# Changing a minibinder against a DUF4806 domain-containing protein

The target is a DUF4806 domain-containing protein from Lasiini.

Target sequence: MIIINLCRLNRFLLPHEKIIIRPADLPALPLTTEEELEKFEKYLSKDDNAGATICYMSQIIGPKDNIKEATYKILRKLISNTLAADFTLKGGKNLSKKCFEKLMLYEVVQGAILEKRSETEVPEIDAATSLWLKQALWRRQDDGSLGKRIKK

Starting binder sequence: MLTRRDRSQIEFLRRFGRRRGLLPEVERALENPEPSPEEIEEYGEKKGSSYARFLFRFLRRMLRRIRRR

Co-folded model of the target and the binder:
Amino acid sequence: MIIINLCRLNRFLLPHEKIIIRPADLPALPLTTEEELEKFEKYLSKDDNAGATICYMSQIIGPKDNIKEATYKILRKLISNTLAADFTLKGGKNLSKKCFEKLMLYEVVQGAILEKRSETEVPEIDAATSLWLKQALWRRQDDGSLGKRIKK
Amino acid sequence: MLTRRDRSQIEFLRRFGRRRGLLPEVERALENPEPSPEEIEEYGEKKGSSYARFLFRFLRRMLRRIRRR
């Protein structure tokens, strides 16, 4: 029945794979304001929009990216440093930071990585996302120079 | 015995299956760990969404990896 494992040859046997284009009604990315985020969350509430976005985003992951690199590529495409600074992954009870893991946007981050790299431990994605969010203010205008350990 | 990776991926499937109204199908597939291509196609076709096809494709890949060990 299965002479060739279709999962292992999936990329060579799915001719439509290379034609994944930007969905026509996908909002402008990256998201920069809470209003844009709310609109995108509504867009993602439709299953076909979410699935198309996951497939679209999975394409930016390079074959040699580790999970941290892949997560950062997707996050940079989806959300600006300014908006990301309003979040932590789990949210804060005594802080004004919002919870990122509740968003349908985060479903796209996790789904795109799992679509491309189905062997991924989900906590690796979570750890990379949490770190990326914590560093958002340091990356904003300073391009990471103030948000990283400065070392010559 | 299930590894930490397996448990985290099952939790992902249940969390987002529930959010998208697919939890009964996810649970059914977990009871039968080697869904046939026809079963995966049927799950996606019944819901008719690209999300369902993604989710059950991921589930199939996960289960095949577990069985290889």
């Amino acid at each position: 029945m299965i002479i060739i494992n279709l999962c292992r040859l999936n990329r060579f046997l799915l001719p439509h794979e290379k034609i994944i284009i930007r969905p026509a009604d996908l909002p402008a990315l990256p998201l920069t304001t809470e209003e844009e985020l709310e609109k995108f969350e509504k867009y993602l509430s439709k299953d076909d929009n979410a699935g198309a976005t996951i497939c679209y985003m999975s394409q930016i992951i390079g074959p040699k990216d580790n999970i941290k690199e892949a997560t950062y590529k997707i996050l940079r495409k989806l959300i600006s440093n300014t908006l990301a600074a309003d979040f932590t992954l789990k949210g804060g009870k005594n802080l004004s930071k919002k919870c990122f893991e509740k968003l349908m946007l985060y479903e796209v981050v996790q789904g795109a990585i799992l679509e491309k790299r189905s062997e991924t431990e989900v906590p690796e994605i979570d750890a990379a996302t949490s770190l990326w969010l914590k560093q958002a203010l340091w990356r904003r205008q300073d391009d990471g120079s103030l948000g990283k350990r400065i070392k010559k | 015995m299930l590894t930490r990776r397996d448990r985290s991926q099952i939790e992902f499937l249940r969390r987002f299956g529930r959010r998208r109204g697919l939890l009964p199908e996810v649970e059914r597939a977990l009871e039968n760990p080697e869904p046939s291509p026809e079963e995966i196609e049927e799950y996606g076709e019944k819901k008719g969404s690209s999300y369902a096809r993604f989710l059950f494709r991921f589930l199939r890949r996960m289960l095949r990896r577990i069985r290889r060990r």

All structures and binding effects described here are computed predictions, not laboratory measurements.

Variant 1. Changing Arg5 to Lys, in the binder's first helix, is expected to hurt. Arginine forms a salt bridge with target Glu121 and a hydrogen bond to the backbone of Glu119. Lysine keeps the charge but only rests against Glu121, perhaps because its single amino group cannot serve both partners. The starting design stays.

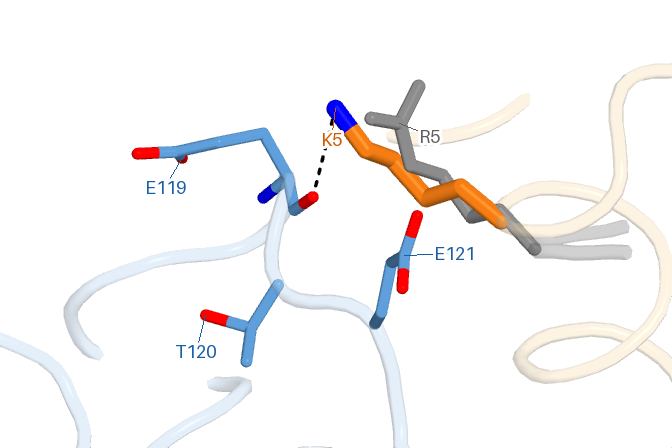
Arg5 to Lys beside target Glu119, Thr120 and Glu121, with the old side chain gray, the new one orange and target residues blue. Only one of the repeated predictions is pictured each time, with dashes for its possible hydrogen bonds; the text follows the consensus of the predictions, so the two can differ.

Variant 2. Together, Arg5 to Ala, Ser50 to Leu and Tyr51 to Phe are expected to help, and all are carried forward. In helix 4, Leu50 trades serine's side-chain hydrogen bonds for wider packing on target Asp48, Gly51 and Ala52. Phe51 gives up the hydrogen bond to target Glu107 but still lies against it, Asp47 and Ile54. Ala5 lacks arginine's bonds just as lysine does, so these are not indispensable; nearby, binder Arg4 now reaches target Glu121 and Gln9 bonds to the Glu119 backbone. No single change can be credited.

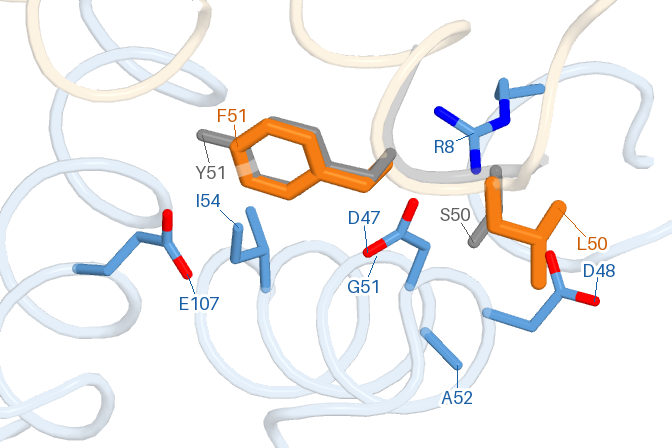
Tyr51 to Phe and Ser50 to Leu, with target Asp47, Asp48, Gly51, Ala52, Ile54 and Glu107.

Variant 3. The combination of Phe16 to Lys, Glu31 to Ala and Phe58 to Val is expected to help, giving a new best design so far. Lys16 in helix 1 keeps phenylalanine's contact with target Glu107, and its positive charge may suit that acid better. Position 31, in helix 2, has no lasting contact either way. Val58 in helix 4 only grazes target Leu114, where phenylalanine covered Leu114 and Ser118. Binder Gln9 now packs against Leu114 but loses its Glu119 bond, and Arg65 loses a bond to target Ser118.

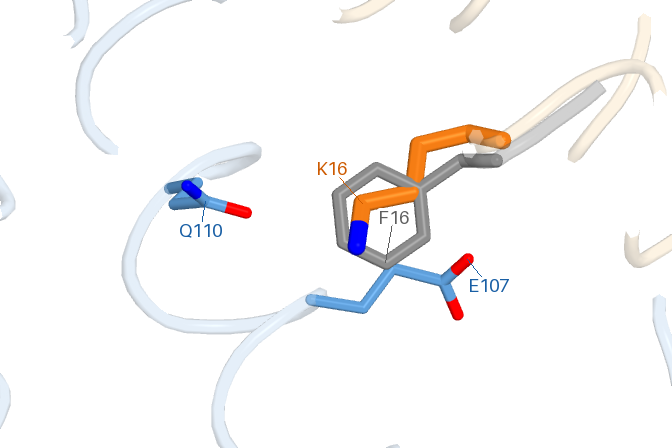
Phe16 to Lys near target Glu107 and Gln110.

Variant 4. Arg61 to Ala, in helix 4, is expected to hurt badly and is dropped. Arginine engages both the charge and the backbone of target Glu115 while lying against Ser118. Alanine keeps none of this and the binder shifts, suggesting that the long side chain anchors the helix.

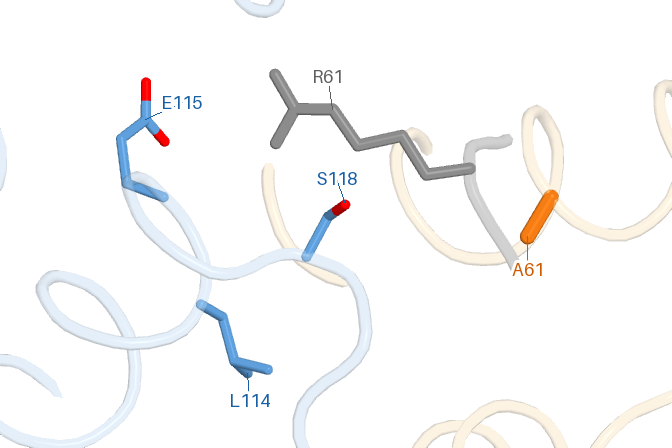
Arg61 to Ala opposite target Leu114, Glu115 and Ser118.

Variant 5. Replacing Arg65 with Tyr is expected to hurt severely, so arginine stays. Near the end of helix 4, it bonds to the backbone of target Ser118 and rests on Glu119. With tyrosine, the binder cannot be placed reliably. A rigid, neutral ring may fit this acidic edge less well than a flexible, positive side chain.

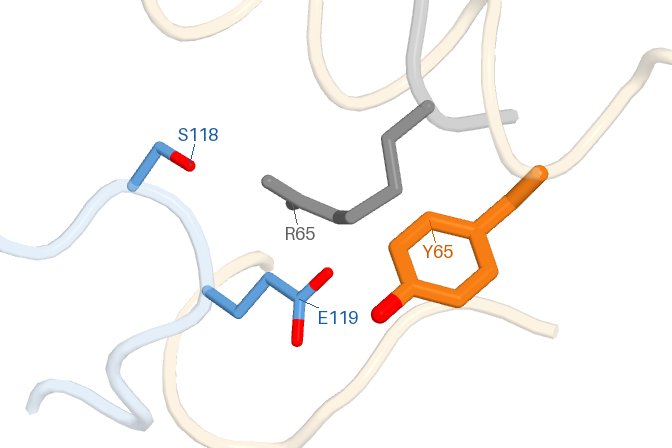
Arg65 to Tyr, laid onto the earlier pose, with target Ser118 and Glu119.

Variant 6. Gly48 to Ser, Ser49 to Asp and Val58 to Arg are jointly expected to hurt a great deal and are discarded. The binding position becomes uncertain. In the loop before helix 4, Gly48 has no stable contact and Ser49 brushes target Asp47 and Asp48, which could repel a new aspartate. Arg58 would also bring a charge toward the target's nonpolar Leu114.

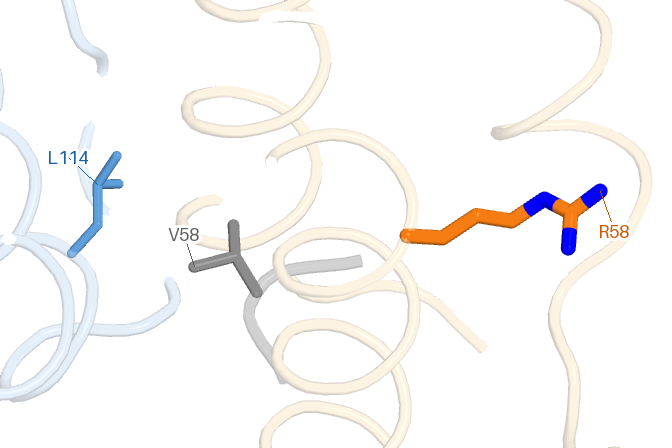
Val58 to Arg, laid onto the earlier pose, near target Leu114.

Variant 7. Arg4 to His is expected to make little difference and is not adopted. Arginine lies against target Glu121, whereas histidine only skims Glu121 and Pro123. This end of helix 1 appears tolerant.

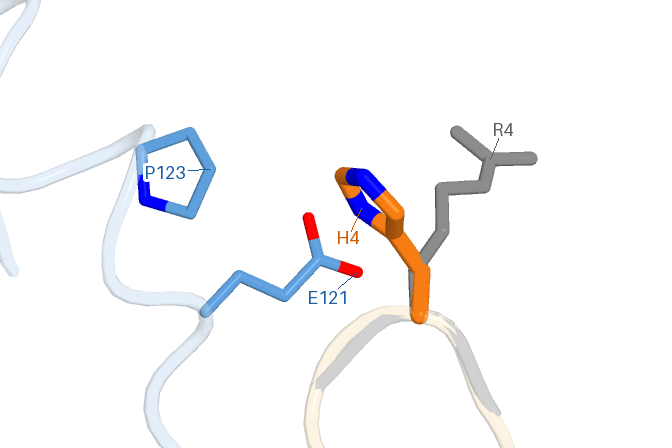
Arg4 to His beside target Glu121 and Pro123.

Variant 8. Phe54 to Thr is expected to hurt greatly, and phenylalanine is retained. Its ring extends from helix 4 across target Ile54, Gly111 and Glu115. Glycine leaves room that a small, polar threonine probably cannot fill, and no dependable binding arrangement emerges.

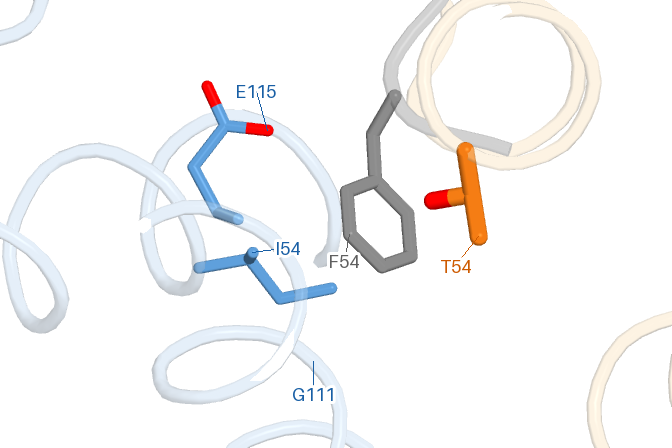
Phe54 to Thr, laid onto the earlier pose, with target Ile54, Gly111 and Glu115.

Variant 9. Combining Arg20 to Tyr, Leu50 to Val and Phe51 to Asp is expected to hurt badly, and none is kept. Arg20 in helix 1 normally forms salt bridges with target Asp47 and Glu107 and bonds to the backbones of Leu44 and Ser45. The variant, which has no trustworthy pose, removes that charge, shortens the side chain covering target Gly51 and Ala52, and swaps a ring for an acid beside Asp47 and Glu107. Any of these could contribute.

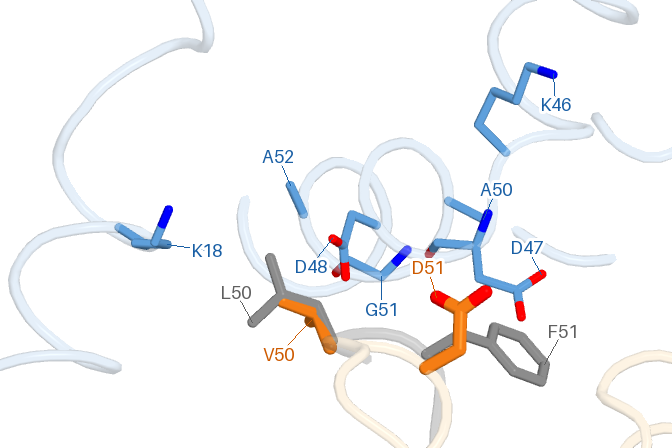
Leu50 to Val and Phe51 to Asp, laid onto the earlier pose, with target Asp47, Asp48, Gly51 and Ala52.

Variant 10. Pro35 to Ile is expected to help and joins the best design so far. Neither residue makes lasting contact with the target from this binder loop, so the contacts do not explain the gain.

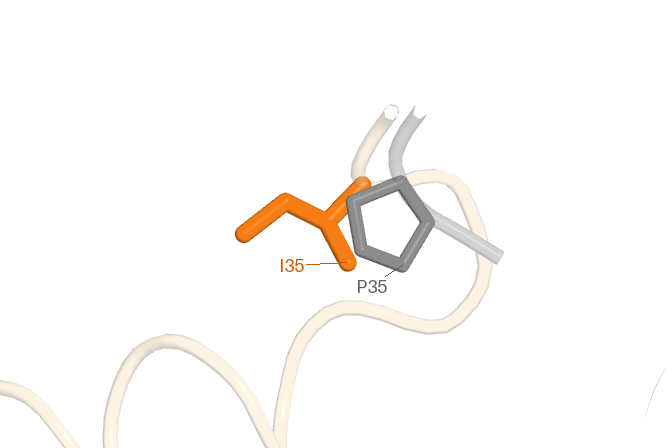
Pro35 to Ile, with no target residue close enough to be drawn.

Variant 11. On its own, Arg20 to Gln is expected to hurt severely and is rejected. Glutamine can donate hydrogen bonds, but it is shorter and neutral, and the binder's placement becomes doubtful. The site formed by target Asp47, Glu107 and the Leu44 and Ser45 backbones seems to need arginine's reach and charge.

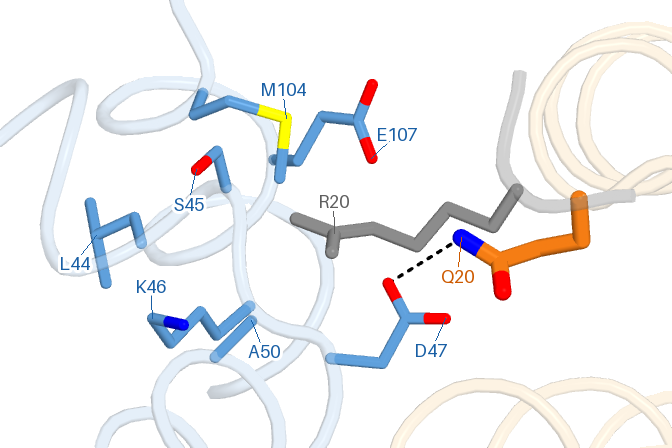
Arg20 to Gln among target Leu44, Ser45, Asp47 and Glu107.

Variant 12. Ala5 to Leu, Phe12 to Tyr and Leu50 to Phe are together expected to hurt heavily and are set aside. Each enlarges a side chain that already meets the target: Ala5 at Glu121, Phe12 (also in helix 1) at Gln110 and Leu114, and Leu50 at Asp48, Gly51 and Ala52. Crowding is plausible, but without a reliable pose the cause stays open.

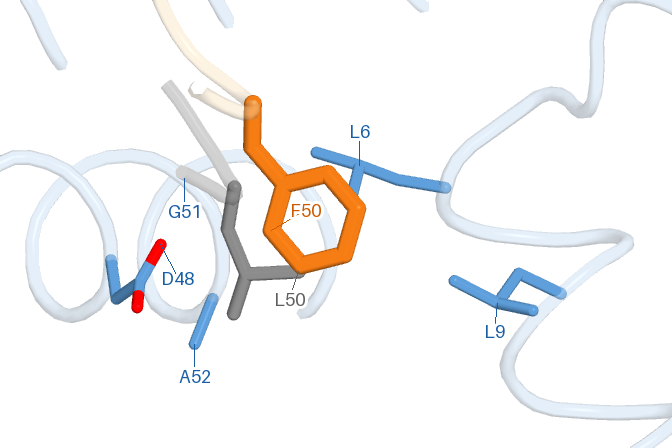
Leu50 to Phe near target Asp48, Gly51 and Ala52.

Variant 13. With Lys16 to Arg, Arg28 to Ala and Arg68 to Ala, predicted binding stays about level, and the changes are not taken up. Arg16 still touches target Glu107 and adds a hydrogen bond to Gln110, while binder Arg19 loses its salt bridge to Glu107. These effects may cancel. Positions 28 and 68, in helices 2 and 4, have no stable contacts before or after.

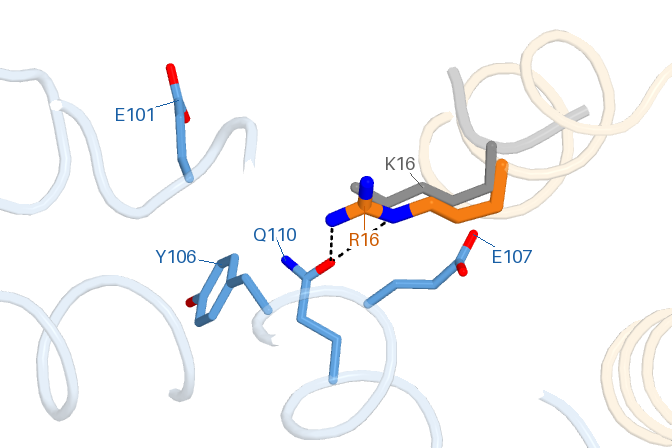
Lys16 to Arg, with target Glu101, Tyr106, Glu107 and Gln110.

Variant 14. Gln9 to His, Arg20 to Leu and Arg61 to Met are expected to hurt sharply as a group and are dropped. Gln9 in helix 1 normally bonds to the backbones of target Ser118 and Thr120, while the arginines pair with target Asp47, Glu107 and Glu115. Nonpolar replacements cannot form those salt bridges, which may be why no convincing pose remains. Histidine's own effect is unknown.

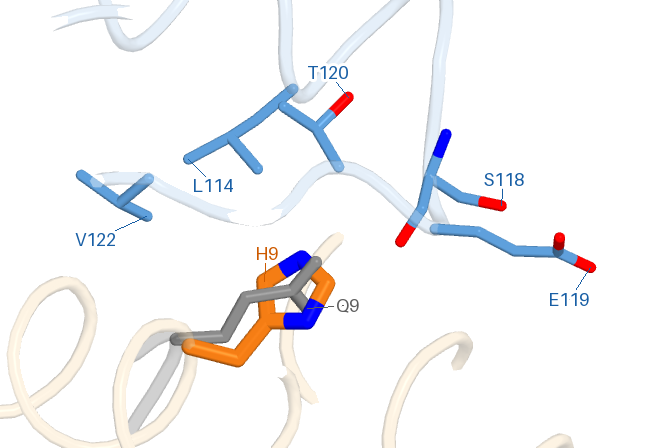
Gln9 to His, laid onto the earlier pose, with target Leu114, Ser118, Thr120 and Val122.

Variant 15. Making Arg4 to Ala, Phe12 to Gln and Arg20 to Gln at once is expected to hurt badly, so none is kept. Position 4 loses its packing and salt bridge with target Glu121, and position 20 loses its whole network. Gln12 leaves target Leu114 and bonds to Glu101, Gln110 and Asp126 as the binder shifts, while binder Ser8 leaves target Val122 for Lys90. The new bonds apparently do not compensate, and Gln20 is already damaging alone.

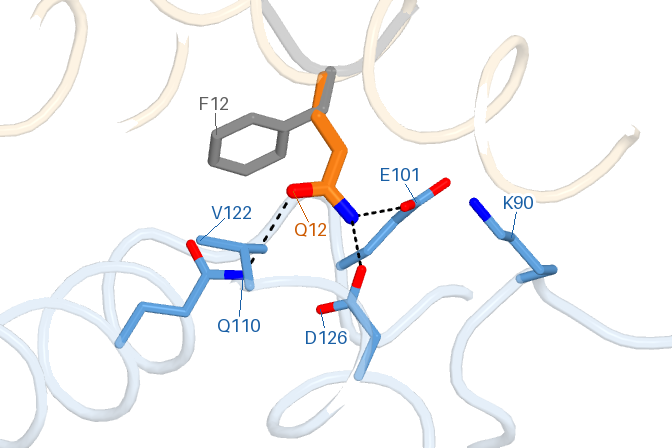
Phe12 to Gln, with the old binder laid onto the new pose, near target Glu101, Gln110 and Asp126.

Variant 16. Arg57 to Lys, in helix 4, is expected to neither help nor hurt, and arginine stays. Lysine preserves the salt bridge to target Glu115, so either positive residue seems adequate. Binder Arg61 loses its own bridge to Glu115, hinting that its value also lies in its backbone bond and packing.

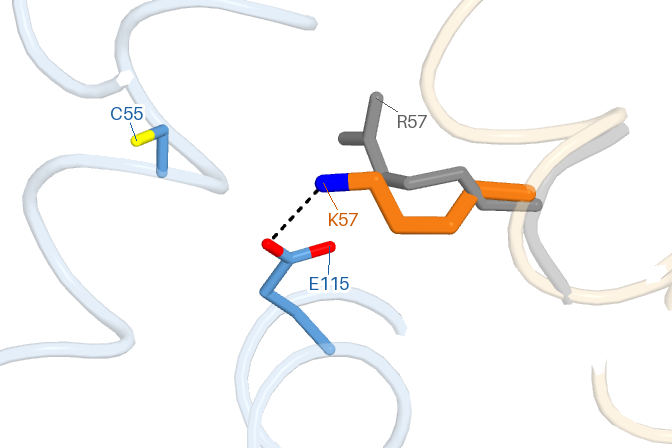
Arg57 to Lys near target Cys55 and Glu115.

Variant 17. Phe51 to Leu, Phe54 to Trp and Arg65 to Ile, all in helix 4, are expected to hurt greatly and are discarded. Leu51 keeps target Asp47 but trades Ile54 and Glu107 for Ala50 and Gly51. Trp54 touches the same residues as phenylalanine. Ile65 loses the bond to the target's Ser118 backbone and only grazes Ser118 and Glu119. The losses at 51 and 65 are plausible causes, though neither is isolated here.

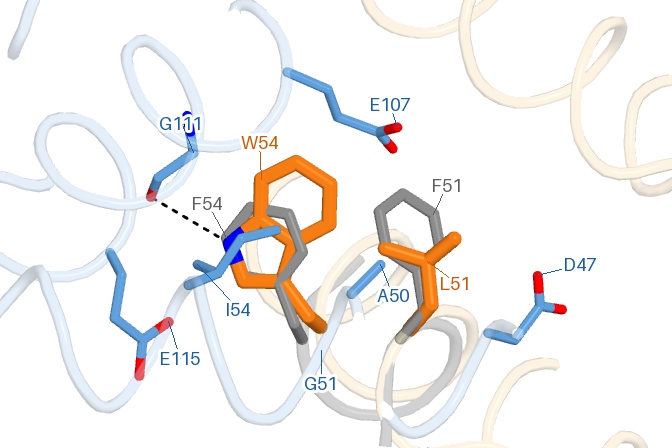
Phe51 to Leu and Phe54 to Trp, with target Asp47, Ile54, Glu107, Gly111 and Glu115.

The best design overall is variant 10, which is expected to bind far better than the starting design. It carries Arg5 to Ala, Phe16 to Lys, Glu31 to Ala, Pro35 to Ile, Ser50 to Leu, Tyr51 to Phe and Phe58 to Val.

Final binder sequence: MLTRADRSQIEFLRRKGRRRGLLPEVERALANPEISPEEIEEYGEKKGSLFARFLFRVLRRMLRRIRRR

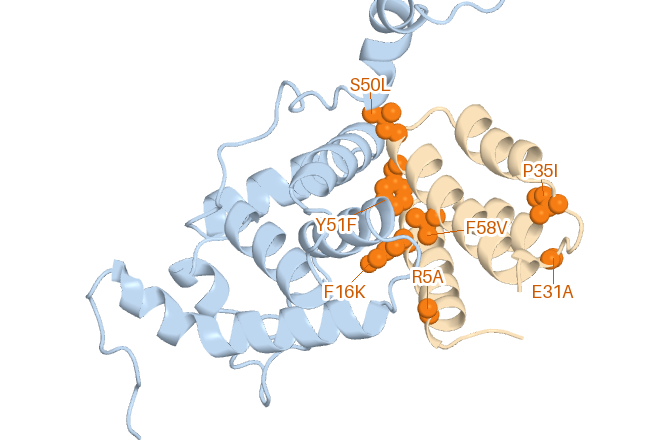
The final complex, with the target pale blue, the binder pale orange and the changed side chains as orange spheres.

For this target, the predictions favor a binder whose helices 1 and 4 pair nonpolar packing with long, positive side chains. The clearest needs are Arg20 for target Asp47 and Glu107, Arg61 for Glu115, Arg65 for the Ser118 backbone, and a large ring such as Phe54 over Ile54 and Gly111. Binder positions 16 and 57 accept either lysine or arginine.

Binder Leu50, Phe51 and Phe12 supply further packing, though they are changed only in combinations. Binder Ser8, Gln9 and Arg19 add hydrogen bonds to the target's backbone. The predictions argue against neutral replacements at 20, 61 and 65 and a small polar residue at 54. More tentatively, they disfavor acids facing target Asp47 and Asp48, and extra bulk where the binder already fits closely.